Antibody Fv variants against Probable Fe(2+)-trafficking protein

The target is Probable Fe(2+)-trafficking protein: MQRIIFCEYEQRDTEGLDFVPYPGELGQKIFACIGKVGWAAWLVHQTMLINENRLSPRNPSHRAFLEEELNKFLFERRVAKPEGYIEPDA

The starting Fv, numbered sequentially along each chain: VH: QVELVQSGAEVKKPGESLKISCKGSGYGFEESYVGWVRQAPGKGLEWMGIIDMEFGMTRYSPSFQGQVTISADKSISTAYLQWSSLKASDTAMYYCATSDYITRAFDYWGQGTLVTVSS VL: DIALTQPASVSGSPGQSITISCTGTSSDFGIYSSLSWYQQHPGKAPKLMIYDFTNRPSGVSNRFSGSKSGNTASLTISGLQAEDEADYYCSSGNKLTTTFVFGGGTKLTVL

Structure prediction before any mutation:
Amino acid sequence: MQRIIFCEYEQRDTEGLDFVPYPGELGQKIFACIGKVGWAAWLVHQTMLINENRLSPRNPSHRAFLEEELNKFLFERRVAKPEGYIEPDA
Amino acid sequence: QVELVQSGAEVKKPGESLKISCKGSGYGFEESYVGWVRQAPGKGLEWMGIIDMEFGMTRYSPSFQGQVTISADKSISTAYLQWSSLKASDTAMYYCATSDYITRAFDYWGQGTLVTVSS
Amino acid sequence: DIALTQPASVSGSPGQSITISCTGTSSDFGIYSSLSWYQQHPGKAPKLMIYDFTNRPSGVSNRFSGSKSGNTASLTISGLQAEDEADYYCSSGNKLTTTFVFGGGTKLTVL
Repeated sequence: MQRIIFCEYEQRDTEGLDFVPYPGELGQKIFACIGKVGWAAWLVHQTMLINENRLSPRNPSHRAFLEEELNKFLFERRVAKPEGYIEPDA
Repeated sequence: QVELVQSGAEVKKPGESLKISCKGSGYGFEESYVGWVRQAPGKGLEWMGIIDMEFGMTRYSPSFQGQVTISADKSISTAYLQWSSLKASDTAMYYCATSDYITRAFDYWGQGTLVTVSS
Repeated sequence: DIALTQPASVSGSPGQSITISCTGTSSDFGIYSSLSWYQQHPGKAPKLMIYDFTNRPSGVSNRFSGSKSGNTASLTISGLQAEDEADYYCSSGNKLTTTFVFGGGTKLTVL
């Protein structure tokens, strides 16, 4: 049975994740408040950030940067995307 | 840098129980997943399952679901792989490996635990 | 799951370049997938050589490179050396589901 949560990113009820995808209290918040679609959107954005900034995933300052961007993307950008919005392509 | 040290080799008989361990250390270990990988003699690598060290959530390969138990004790930075009743076909090398939540690759590996099950 | 297909063996001479292929399904190579390559010498634990299709971890020689085309990933070893003789595995990790699969492995022989 799939878990249904209210996704803060999509602003709607949707299927939640079935595995905590991030450490700490933020990981618990993501698990409770972000659906699969919202998390998938973050994963695409994270990959772009890593490539553009040549980040090393195990580097503490790089992880701190990624964490700040994660919060901005998932929780500080809760407004629905404007009509006609086109995702930046590489 | 993460280091993983596994428990020693085991020689067991069919039907016996077994719990092997993987103790981690180093920066970032407590924010890692620990996966278990089987390699039967002369065969390839098989992913068995994974555990989140911080939250204790597990995921199993369909081939191993219900066949083993993966657990952790975060207070001593240790993950476990456990059988309630060993079979001869469980004879294999068992590796633990860390995976961070960003790359989902197994970047650090234990030295392996050889489990031999024979009558 | 046996979704990832690798050749059973490849060979090359010292100084040459060789490529090992890893072919899977569209889900193994989707936008949430991380494909990695591992080197394993006899009696030793595997070592991560490439992650996320093309990235080399610190301490891995730049003679190793990864690439992707469609549902096929490739590991290329340039300037082949005797110590490169080992088994090589690809693996696909799903960042959304936290599941993994390994390829069947490729034995590299340096002649």

All structures and outcomes here come from computer predictions of the interface, not from measurements.

1. What does heavy-chain D52->S do? It gives a better predicted binder, which becomes the parent sequence. This CDR-H2 residue rests against target F19 both before and after the edit, so the contacts alone do not explain the gain. One inference is that a small, neutral serine is easier to bury beside an aromatic ring than a charged aspartate.

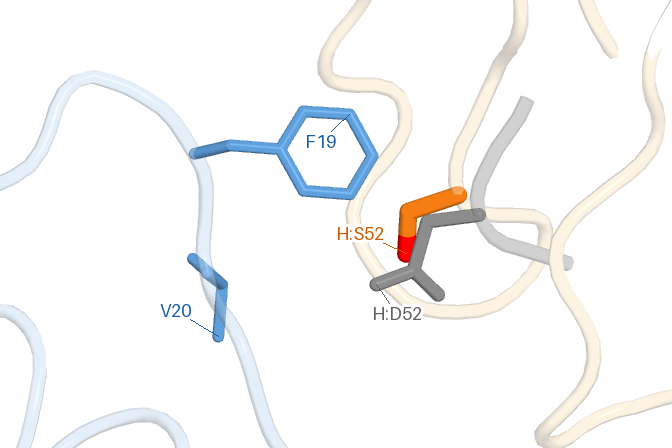
Heavy-chain D52->S, with the old side chain in gray, the new one in orange, and target F19 and V20 in blue. In every panel, a dashed line is a polar contact in that particular model; a bond that most other predictions lack is treated as absent in the text.

2. How does heavy-chain D107->E fare? Predicted binding is about the same, and the parent sequence keeps D107. Either acid at this CDR-H3 position lies against target R58 and forms a salt bridge with it. Glutamate is longer, but the flexible arginine seems able to accommodate the extra reach.

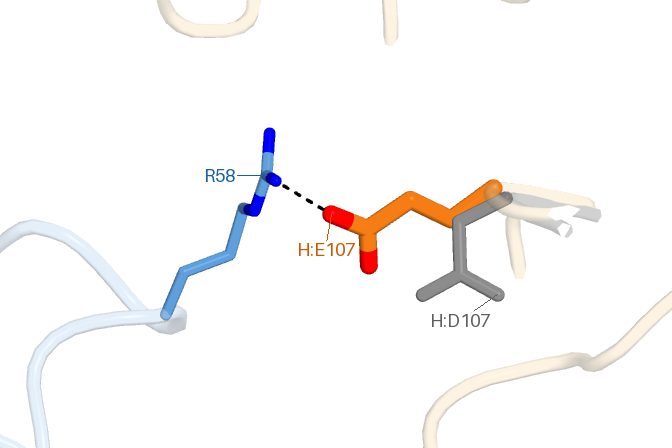
Heavy-chain D107->E beside target R58.

3. What comes of reversing a charge with heavy-chain E31->K? The variant is neither a better nor a poorer predicted binder, so E31 stays. Both side chains touch target P23 from CDR-H1, and proline offers no charge to favor either. Elsewhere, light-chain Y51 and L96 pick up target R58 and L43, respectively, while heavy-chain E54 loses contact with target P23.

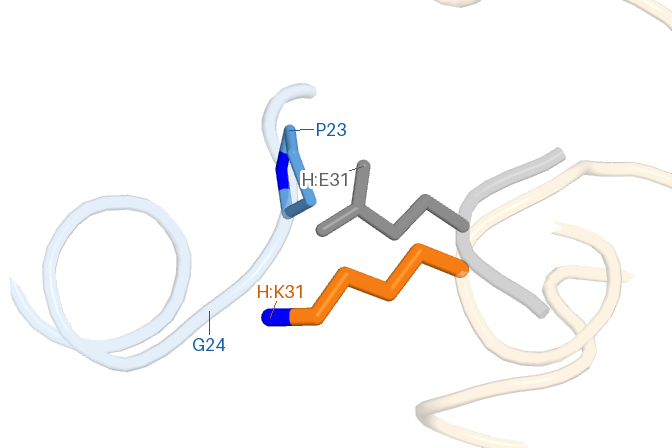
Heavy-chain E31->K near target P23 and G24.

4. What happens when heavy-chain F55->Y adds a hydroxyl? The result is a poorer predicted binder and is set aside. In CDR-H2, phenylalanine lies against target V20, P23 and Q28. Tyrosine keeps V20 and Q28 and hydrogen-bonds to the backbone of target G24, but gives up P23. Heavy-chain Y27 and Y108 also gain contacts with target P60 and R58, respectively. The new hydrogen bond may not repay the lost nonpolar contact and the cost of taking a hydroxyl out of water.

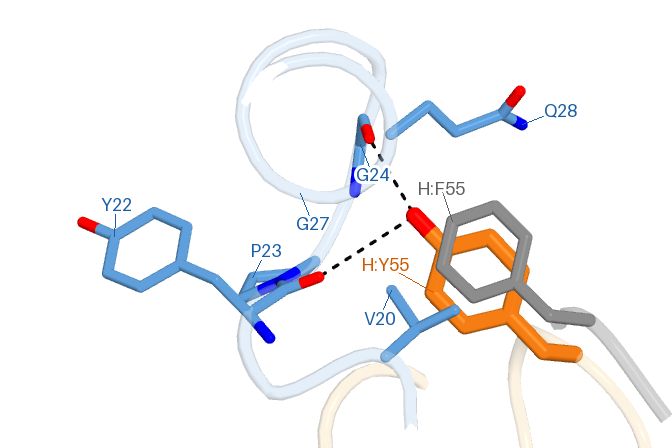
Heavy-chain F55->Y among target V20, P23, G24 and Q28.

5. What is the effect of heavy-chain S99->V? This is a better predicted binder, and V99 joins the parent sequence. Neither side chain at this CDR-H3 position has a lasting contact with the target, but the surrounding interface shifts. Heavy-chain Y33 gains a hydrogen bond to the backbone of target Y22, heavy-chain R59 a salt bridge with target D18, and light-chain Y51 a hydrogen bond to target S56. Heavy-chain S52, E54 and I102 lose their respective contacts with target F19, P23 and P57. The branched valine plausibly acts indirectly, by shaping the loop.

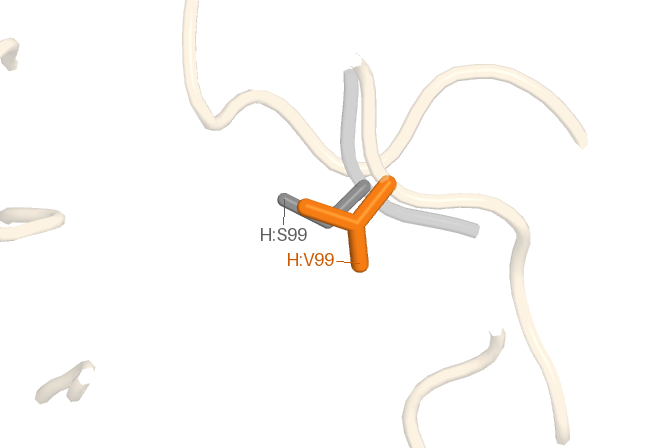
Heavy-chain S99->V, with no target residue near enough to be drawn.

6. How does heavy-chain E31->L + light-chain L96->H compare? It is about as good a predicted binder as the parent sequence, and neither edit is kept. Heavy-chain L31 only grazes target P23 and G24, whereas glutamate rests on P23. In CDR-L3, histidine preserves leucine's contacts with target K36, A40 and L43 and adds a hydrogen bond to the K36 backbone. Heavy-chain Y33 also comes against target V20. The edits may each be neutral, or they may offset one another.

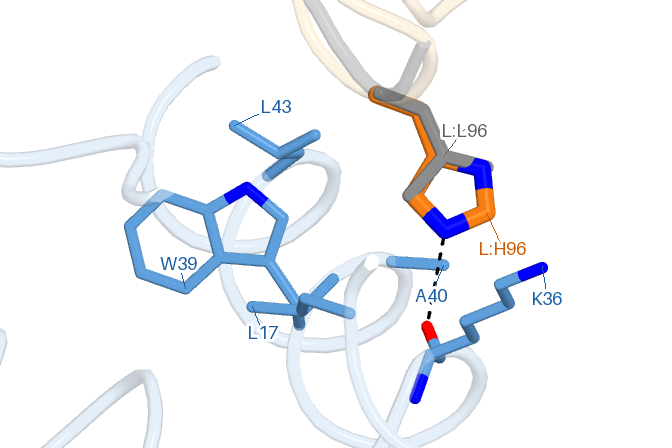
Light-chain L96->H with target K36, W39, A40 and L43.

7. What follows when light-chain Y32->F removes a hydroxyl? Predicted binding hardly moves, and the parent sequence retains Y32. Either ring in CDR-L1 covers A40 and L43 on a target helix, although light-chain L96 slips away from target K36 in the variant. Alanine and leucine side chains cannot form hydrogen bonds, which may be why the hydroxyl is dispensable.

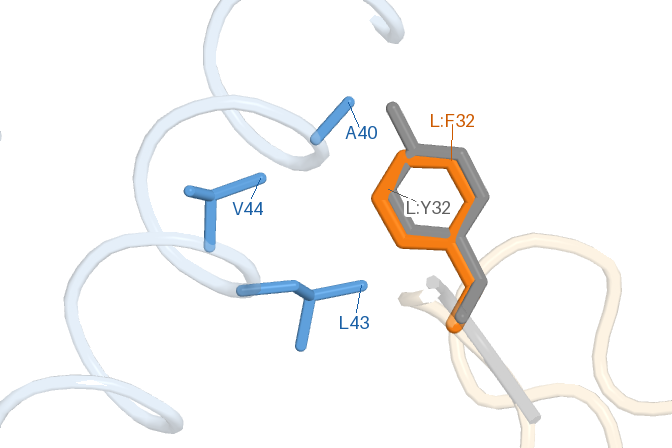
Light-chain Y32->F facing target A40, L43 and V44.

8. What does shortening a side chain with light-chain L96->A do? It yields a comparable predicted binder and is not carried forward. Leucine reaches target K36, A40 and L43, while alanine merely brushes target W39 and L43. Since those contacts can go at no clear cost, this leucine probably contributes less than its place in the interface suggests.

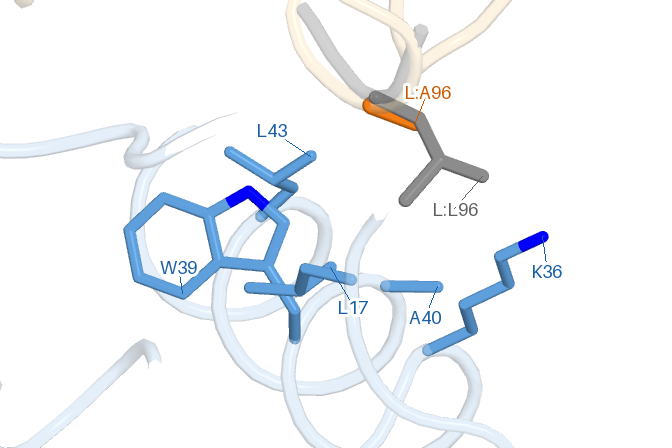
Light-chain L96->A near target K36, W39, A40 and L43.

9. Where does heavy-chain Y33->F + heavy-chain R104->I leave the design? It is level with the parent sequence in predicted binding, so both edits are dropped. Phenylalanine keeps the CDR-H1 ring against target F19 and P21 but cannot make tyrosine's hydrogen bonds to the backbone of target V20, P21 and Y22. In CDR-H3, R104 skims target P21, and isoleucine has no persistent partner. Heavy-chain I102 regains target P57, and light-chain L96 loses target K36. The ring may matter more than its hydroxyl, unless the second edit masks a loss.

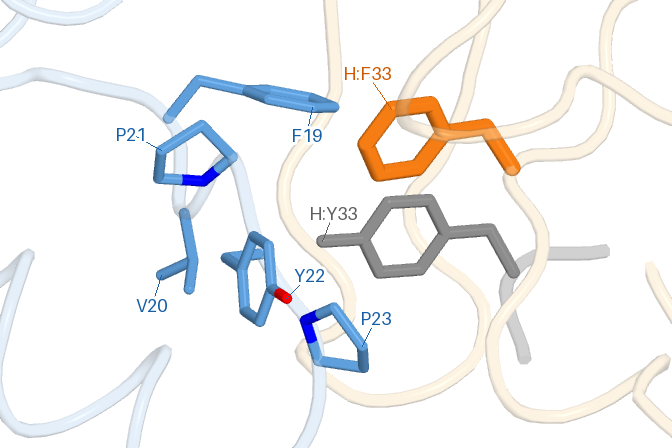
Heavy-chain Y33->F along target F19, V20, P21, Y22 and P23.

10. What about heavy-chain E31->D + light-chain S33->N? The pair makes no clear difference to predicted binding, and the parent sequence stands. The shorter acid still meets target P23, and neither serine nor asparagine engages the target steadily from CDR-L1. The salt bridge from heavy-chain R59 to target D18 disappears, as does the contact of light-chain L96 with target K36, suggesting that neither is essential.

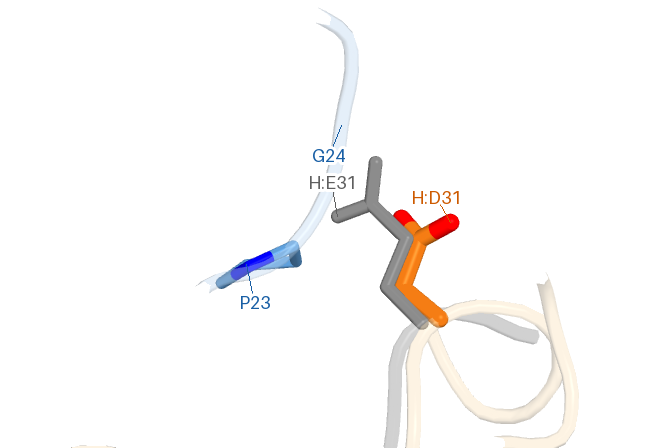
Heavy-chain E31->D beside target P23 and G24.

11. How does heavy-chain S32->A + heavy-chain I102->L turn out? The variant is a better predicted binder, and both edits enter the parent sequence. Position 32 has no stable target contact either way. In CDR-H3, isoleucine touches target R63, while the differently branched leucine spans both R63 and P57. The backbone of light-chain K95 gains a hydrogen bond to target W39, but heavy-chain T103 leaves target P57 and light-chain Y51 loses its hydrogen bond to target S56. Leucine may fit more snugly, or alanine may settle CDR-H1; this step cannot separate the two.

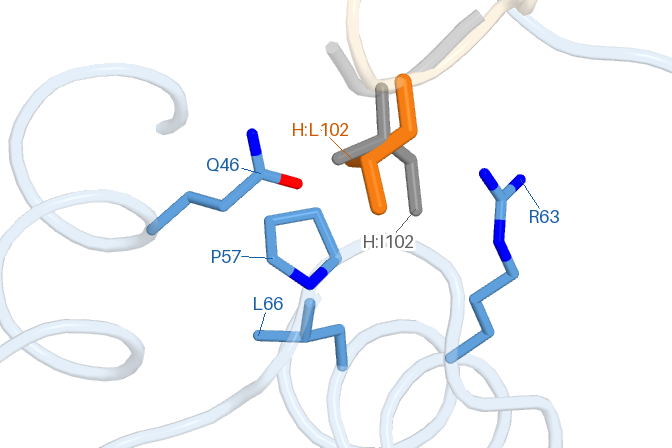
Heavy-chain I102->L among target Q46, P57, R63 and L66.

12. What results from heavy-chain M57->Q + light-chain D28->L? A poorer predicted binder results, and neither edit is retained. In CDR-H2, methionine lies across the hydrophobic target residues F19, V20 and F31. Glutamine keeps the first two and hydrogen-bonds to the V20 backbone, but loses F31. Light-chain position 28 has no regular target partner in either form. Elsewhere, heavy-chain R59 no longer rests on target D18, and the light chain trades contacts at target K36 and W39 for others at L43, V44 and S56. A polar amide on a greasy patch is a plausible cause, though the light-chain edit could also disturb CDR-L1.

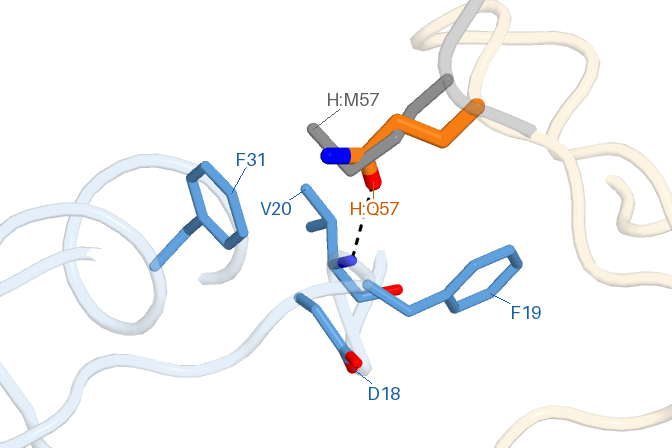
Heavy-chain M57->Q with target D18, F19, V20 and F31.

13. What happens when light-chain Y32->V takes away the ring? The design is a similar predicted binder, and Y32 remains. Valine holds on to target L43 but no longer reaches target A40. Together with step 7, this suggests that modest nonpolar contact with the helix is enough here.

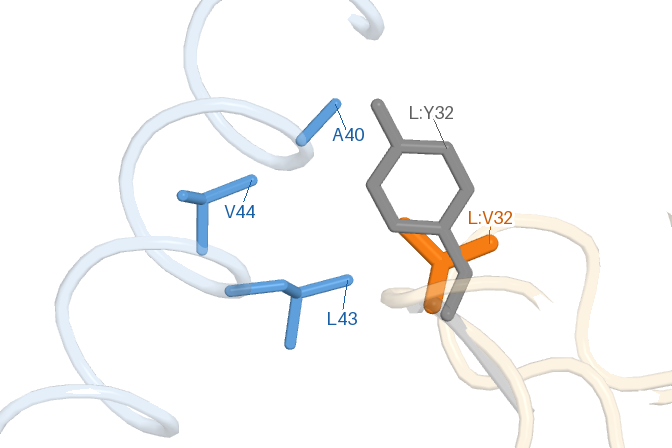
Light-chain Y32->V opposite target A40, L43 and V44.

14. How does the framework edit light-chain Y51->H perform? Predicted binding is essentially unchanged, as is the parent sequence. Histidine sits against target P57 and R58 just as tyrosine does, so a smaller, more polar ring appears to serve equally well beside this target loop.

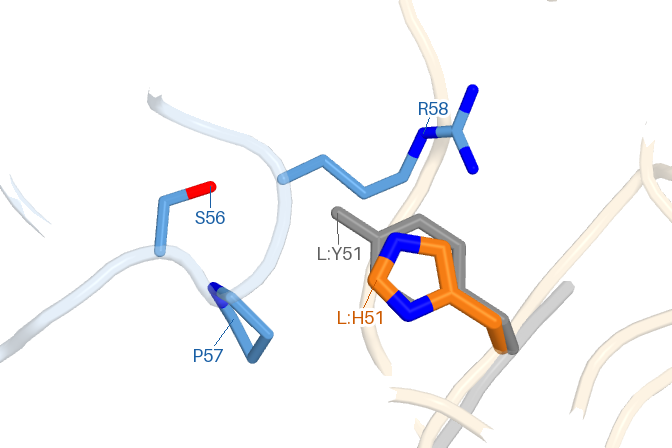
Light-chain Y51->H next to target S56, P57 and R58.

15. What does heavy-chain D100->G + light-chain Y32->R bring? It makes a far poorer predicted binder, and both edits are discarded. Glycine removes the CDR-H3 salt bridge with target R63 and may loosen the loop. Arginine gives up tyrosine's contacts with target A40 and L43 and instead hydrogen-bonds to the backbone of target A90. Light-chain I31 gains target L43, while light-chain L96 loses target A40. Because light-chain position 32 tolerates phenylalanine and valine, the missing salt bridge is the likelier cause. Neither of those residues is charged, however, so arginine may share the blame.

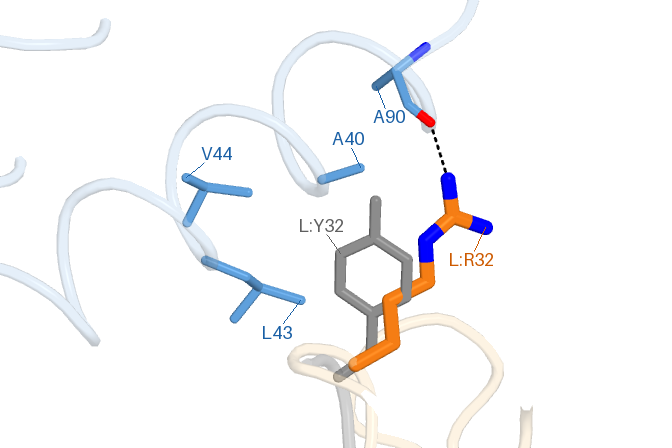
Light-chain Y32->R with target A40, L43, V44 and A90.

16. How does heavy-chain L102->I + light-chain I31->R fare? It is no better or poorer as a predicted binder, so the parent sequence is kept. Isoleucine retains target R63 but loses target P57. In CDR-L1, I31 touches target V44 and T47, and arginine keeps only V44. Heavy-chain Y33 gains contact with target P21. Undoing the leucine at no clear cost cautions against crediting it alone for step 11, although the arginine might be compensating.

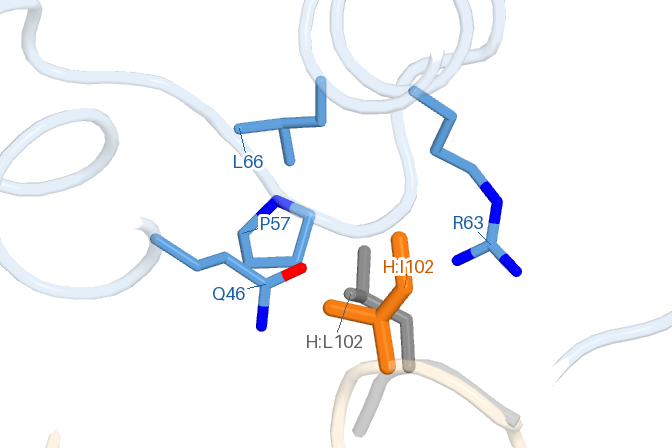
Heavy-chain L102->I among target Q46, P57, R63 and L66.

The best design overall is the parent sequence from step 11, a far better predicted binder than the start. It carries heavy-chain S32->A + D52->S + S99->V + I102->L, with the light chain unchanged: VH: QVELVQSGAEVKKPGESLKISCKGSGYGFEEAYVGWVRQAPGKGLEWMGIISMEFGMTRYSPSFQGQVTISADKSISTAYLQWSSLKASDTAMYYCATVDYLTRAFDYWGQGTLVTVSS VL: DIALTQPASVSGSPGQSITISCTGTSSDFGIYSSLSWYQQHPGKAPKLMIYDFTNRPSGVSNRFSGSKSGNTASLTISGLQAEDEADYYCSSGNKLTTTFVFGGGTKLTVL

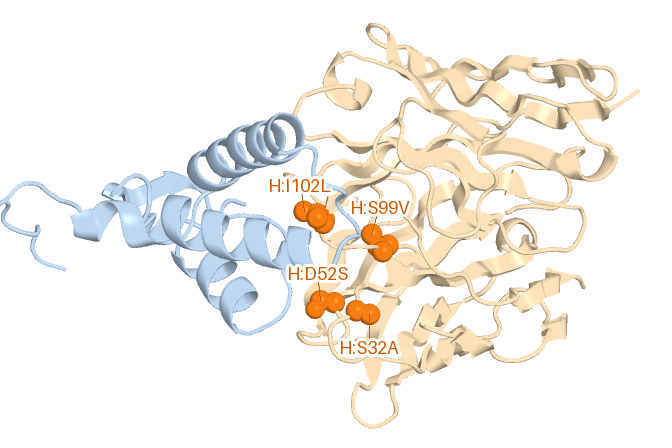
The whole final complex, with the target in pale blue, the binder in pale orange and side chains that differ from the start as orange spheres.

What, then, does this target want from a binder? Around the target loop from F19 to P23, the predictions favor aromatic and hydrophobic side chains: a ring at heavy-chain 33, phenylalanine at heavy-chain 55, and methionine at heavy-chain 57, which also reaches target F31. Nearby, they prefer a small, neutral serine to aspartate at heavy-chain 52.

At target R58 and R63, the favored designs supply acids from CDR-H3: aspartate or glutamate at heavy-chain 107 for R58, and aspartate at heavy-chain 100 for R63. Heavy-chain Y101, which is never varied, links the two regions by touching target Y22, P23 and R63. The predictions also favor valine at heavy-chain 99, apparently as loop support, and heavy-chain A32 and L102 as a pair. Heavy-chain 31 and light-chain 51 and 96 are more forgiving, and light-chain 32 accepts either a ring or valine.

The predictions argue against trading nonpolar contact for a hydrogen bond at heavy-chain 55. On the less certain evidence of paired edits, they also discourage that trade at heavy-chain 57, removing the acid at heavy-chain 100 or light-chain 28, and placing arginine at light-chain 32, opposite the hydrophobic face of the target helix.